Client: The target is a DUF3168 domain-containing protein from Pedobacter: MSYSSIEIVNVLNQTIANSILMSDAQRPNGSIYKDERPTGSVLEDLVILALSFDREDVQQGVLKLNIYVPNLVFPDRPEDKYLPDTVRMLYLSRLANTALGEGEEIWDPSGKFCFEILMDKIEHNEAREHYVSFDIQFYAIN

The starting nanobody, numbered sequentially, is: DVQLQESGGGLVQAGGSLRLSCAASGSVSSFYNMGWWRQAPGKEREFVARIYKDGATNLADSVKGRFTISIDSAENTLALQMNRLKPEDTAVYYCFAYGEGQYWGQGTQVTVSS

Structure prediction before any mutation:
């Protein structure tokens, strides 16, 4: 009856892939990955992570979407190699918010899955790669 | 390995126009995006305009309606047409390209007098 984390992630993946986030002329130039992107990628990759799930009749939980943006390195400051490209990050944050409902619920074509952005912020990992991070609430109706 | 060379900077009176060009040693059509950033004395380098491989553009709010970014594939150049210039547009303008890496030009001075 309840959906696996893999099934929910696949639905979000398909929802994003079919949205303006990936069809816009200024879309992220990378690919959508589940859990991890390739080591050393210099592209604007999207990564979907499952954070929490329940197994109730109306299943719900939280997914994370990270959109990576390469750090800027200005030639007159080569030691500053971890500078975020905040202009690009802000643009992609707006595009993703538009693609995923502008703060409202969106539904997949089947009408069984609902997604809503809870929050977004700029973060970095231990390698100091920067990304825009979205917490996404989902509901799945069995 | 990519070289970018800006030209077209100079002194202009407020309300005037300038056209900056950026010649690339590699094909301009091979980059994911190209753009212009500027830096005024004592300020951080700031975004001006970006153009993507498919021709879509993004401009800073402060220059929308006054500046136009374009690529001339035949001349293999990136251009920035700057109209209705203001003293606050005074800066060094840097050409930027993103492909296998990030590439920057040396910059060209634009000075807008009142």

Consultant: Every structure and outcome here is a prediction, with no binding measurements behind it.

Client: What does Y32H do in CDR1?

Consultant: The mutant is predicted to bind far better and becomes the parent. The tyrosine rests against target N29 and L43; histidine keeps N29, leaves L43 and hydrogen-bonds to the target's R27 backbone. Binder Y98 also gains contacts with target N29 and E44, although binder W37 loses target F74. The smaller polar ring may let this loop settle closer.

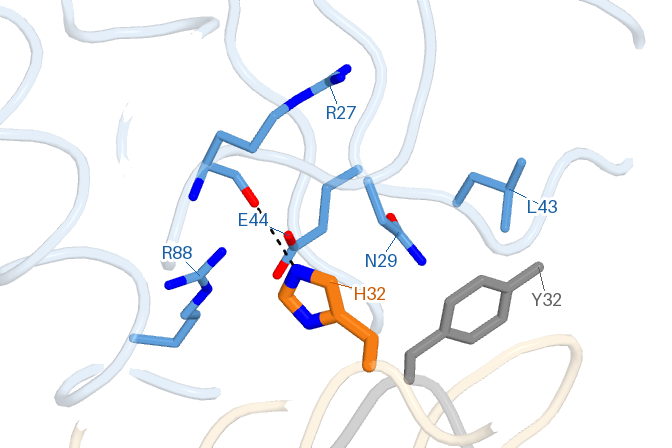
Y32H near target R27, N29 and L43, with the old side chain gray, the new one orange and target residues blue. These views use one predicted model apiece and draw its polar contacts as dashes; only those that persist from model to model count as bonds in the text.

Client: And Y98L, in CDR3?

Consultant: The predicted effect is strongly negative. Y98 lies against target N29, E44 and P70, hydrogen-bonding to N29 and the V42 backbone. Leucine has neither ring nor hydroxyl, and no reliable binding arrangement emerges.

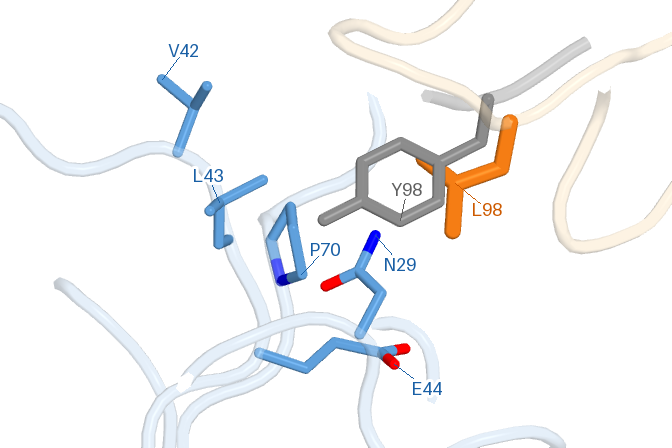
Y98L with target N29, V42, E44 and P70.

Client: What about Y52L, in CDR2?

Consultant: It is predicted to bind much worse. Y52 lies against target Q26 and R88 and hydrogen-bonds to R88. The leucine mutant cannot be placed with confidence, perhaps because those long side chains need a flat ring to rest on.

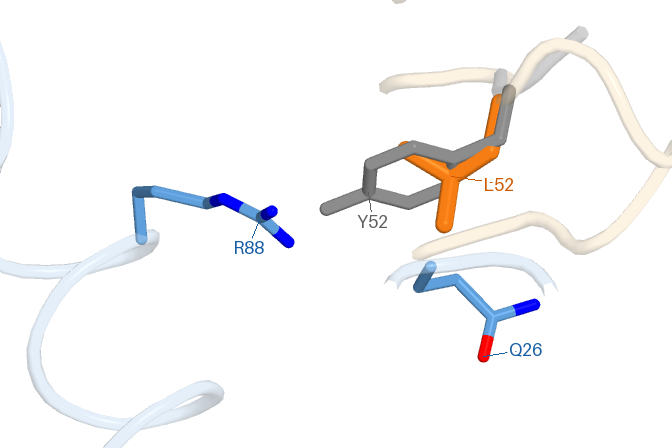
Y52L laid onto the parent's pose, with target Q26 and R88.

Client: How does F96Y fare in CDR3?

Consultant: Predicted binding is essentially unchanged, so the parent stays. Either ring touches target L72, and the hydroxyl finds no target partner.

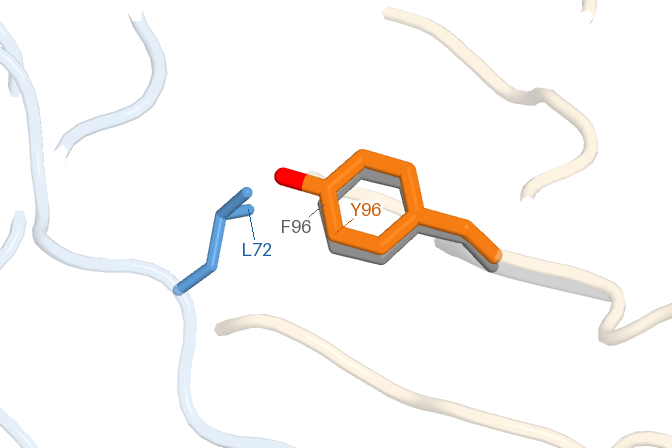
F96Y beside target L72.

Client: And F96Y + G101A?

Consultant: Again the predicted effect is neutral, and neither is kept. Y96 preserves the contact with target L72. In CDR3, G101 has no steady contact, and alanine only grazes target V42.

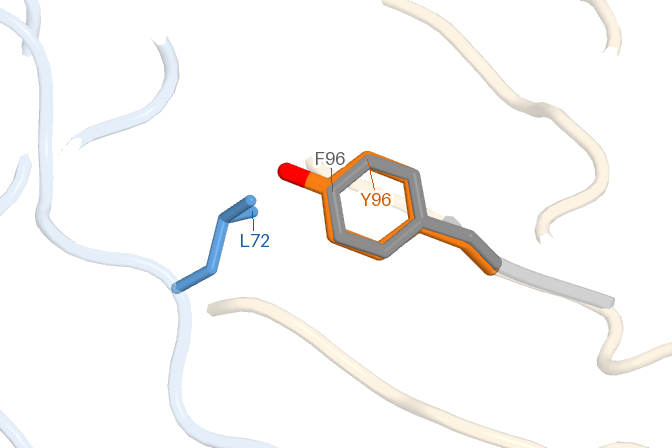
F96Y, from the double mutant, with target L72.

Client: What happens with Y52F + G101A?

Consultant: This pair is predicted to bind better and becomes the parent. F52 stays against target Q26 and R88 but gives up the hydrogen bond to R88, while binder N58 gains one to Q26. A101 makes no lasting contact. This mutant alone cannot apportion the credit.

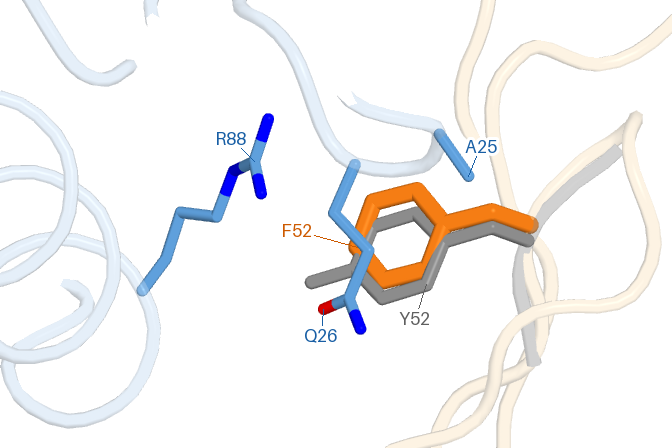
Y52F with target A25, Q26 and R88.

Client: How about F52L + F96L?

Consultant: The predicted effect is very negative, with no dependable model of the complex. The ring against target Q26 and R88 is gone, as is the one brushing target L72. Leucine at 52 was already damaging alone, so this says little about L96.

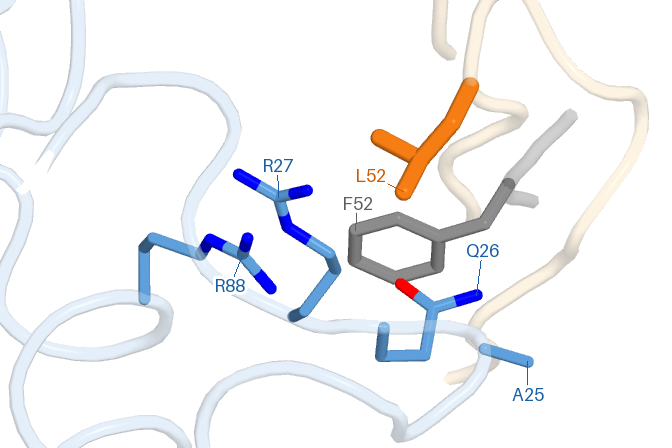
F52L with target Q26, R27 and R88.

Client: What if F52Y restores the tyrosine?

Consultant: The mutant is predicted to bind worse. The hydrogen bond to target R88 returns, while binder N58 loses its bond to target Q26. Since A101 is still present, this isolates a preference for phenylalanine: an extra hydrogen bond need not be a net gain.

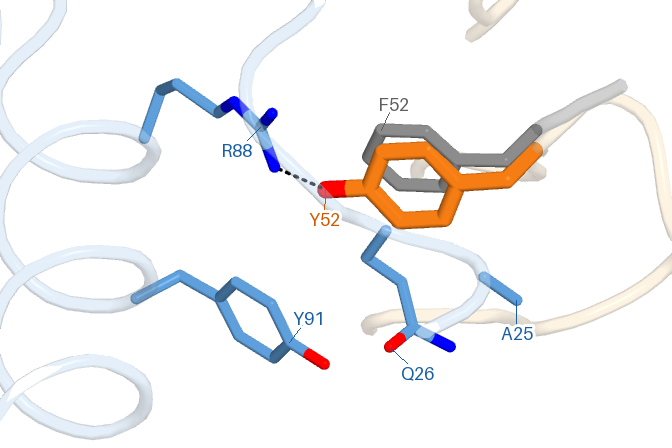
F52Y with target Q26, R88 and Y91.

Client: And F52P?

Consultant: It is predicted to bind far worse, and its placement is uncertain. Proline probably cannot replace the aromatic face against target Q26 and R88, and it may also distort CDR2.

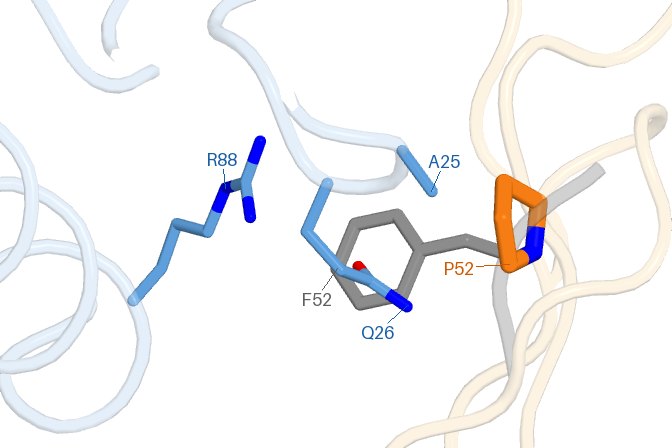
F52P with target A25, Q26 and R88.

Client: What does T57S + F96Y give?

Consultant: A positive predicted effect, and both mutations join the parent. In CDR2, serine skims target Q26 just as threonine does. Y96 sits more fully against target L72 than the parent's F96, which may help. But F96Y was neutral earlier and T57S has no separate test, so neither earns the credit alone.

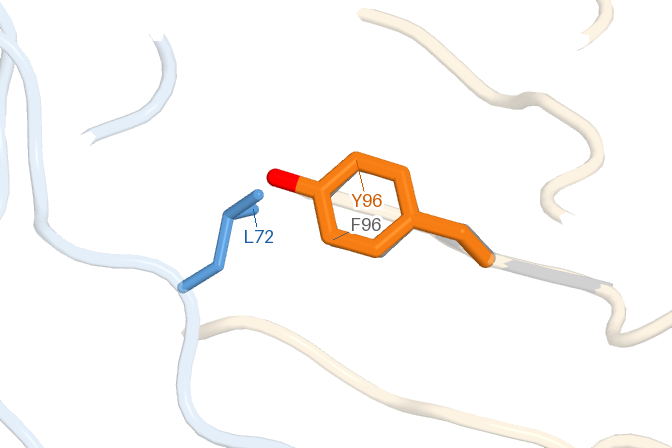
F96Y, from the mutant also carrying T57S, beside target L72.

Client: How does F52Y do in this parent?

Consultant: The predicted effect is again negative. Tyrosine keeps the ring contacts and hydrogen-bonds to target R88, but binder D54 trades its salt bridge with target R27 for contact with A25. Both reversions cost a neighboring polar interaction, suggesting that the hydroxyl shifts how CDR2 sits.

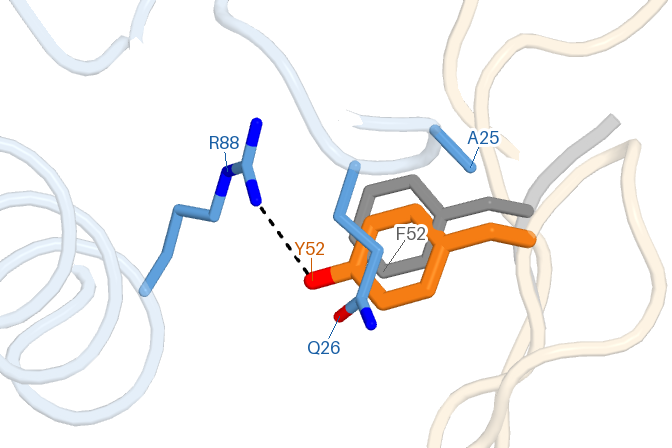
F52Y with target A25, Q26 and R88.

Client: And Y98L in this background?

Consultant: It is predicted to bind much worse here too. The parent's Y98 hydrogen-bonds to target N29 and the backbones of V42 and E44, and also contacts P70. Leucine retains only a glancing touch on N29.

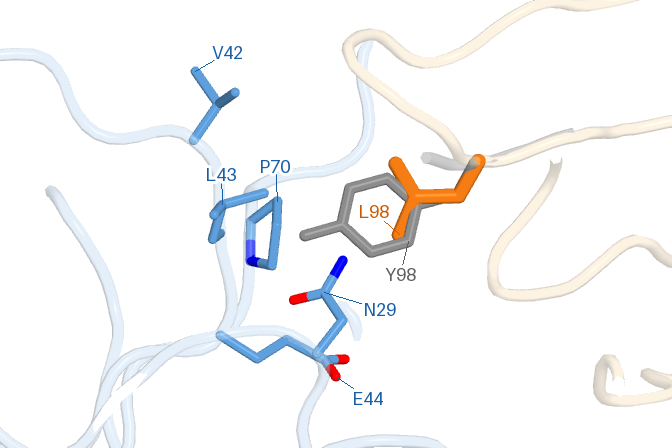
Y98L with target N29, V42, E44 and P70.

Client: What about F52L + Y98R?

Consultant: The predicted effect is strongly negative, and no trustworthy arrangement results. The mutant removes both the ring against target Q26 and R88 and the tyrosine among target N29, E44 and P70. Leucine at 52 could explain the loss, so arginine cannot be judged separately.

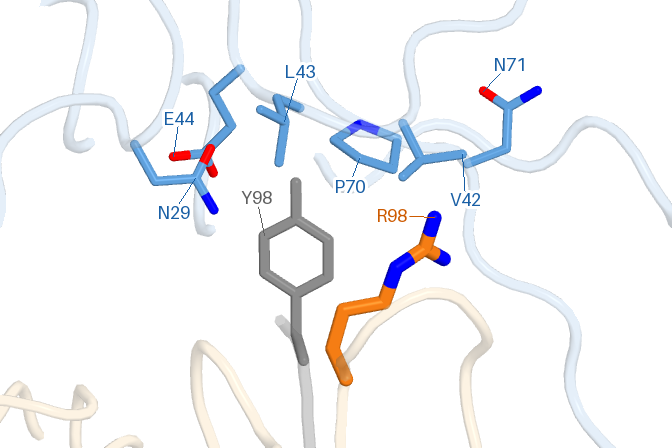
Y98R, from the double mutant, with target N29, E44 and P70.

Client: And F52K?

Consultant: Lysine is predicted to bind far worse, with no convincing placement. It removes the ring from target Q26 and R88, and its positive charge may also be repelled by that arginine.

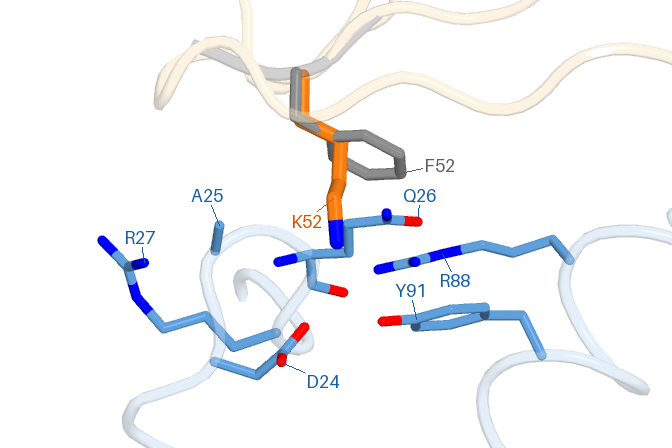
F52K laid onto the parent's pose, with target Q26, R27 and R88.

Client: What does S57D do?

Consultant: It leaves predicted binding about level and is not kept. Aspartate, like serine, only brushes target Q26, suggesting a tolerant position at the rim. Binder R50 gains contact with target R88, to no evident benefit.

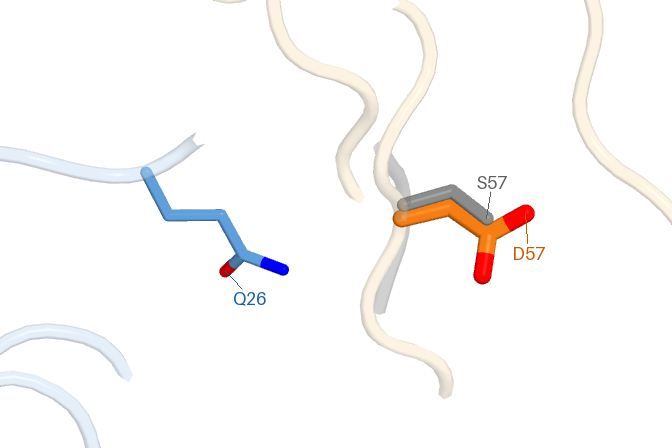
S57D beside target Q26.

Client: And Y98W?

Consultant: Tryptophan is predicted to bind much worse. It still lies against target N29, E44 and P70, but all of the tyrosine's hydrogen bonds disappear. Binder D54 also loses its salt bridge to target R27 while gaining contact with A25, and binder Q102 loses some contact with target V73. Aromatic bulk alone apparently does not suffice.

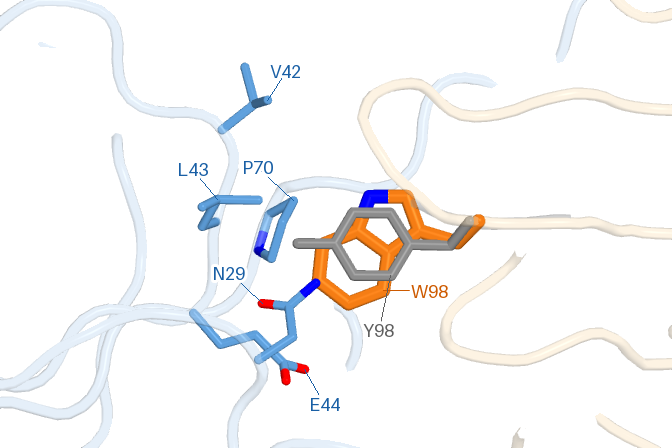
Y98W with target N29, V42, E44 and P70.

Client: Which design comes out best?

Consultant: The one carrying Y32H + Y52F + T57S + F96Y + G101A, which has a confidently modelled interface and is predicted to bind far better than the start: DVQLQESGGGLVQAGGSLRLSCAASGSVSSFHNMGWWRQAPGKEREFVARIFKDGASNLADSVKGRFTISIDSAENTLALQMNRLKPEDTAVYYCYAYGEAQYWGQGTQVTVSS

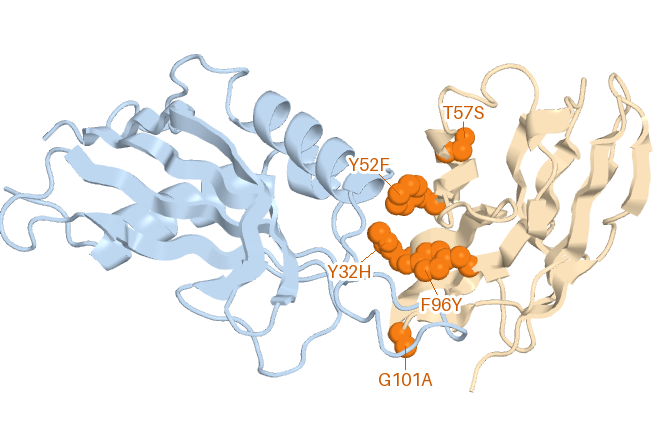
The final complex, with the target pale blue, the binder pale orange and side chains that differ from the start as orange spheres.

Client: So what does this target want from a binder?

Consultant: The predictions favor histidine at binder position 32, bonding to the target's R27 backbone; phenylalanine at 52, against target Q26 and R88; and tyrosine at 98, combining ring contacts with hydrogen bonds around target N29, V42 and E44. Binder positions 57, 96 and 101 look more forgiving of the modest changes tried.

Other modelled contacts are untested by mutation. Binder W37, F47 and W104 cover the target's hydrophobic L72, V87 and F74, while binder Q102 and W104 bond to the target backbone at V73. Binder R45, R50 and D54 pair with target D76, D85 and R27, respectively.

The predictions argue against leucine, proline or lysine at binder position 52, less strongly against tyrosine there, and against leucine or tryptophan at 98.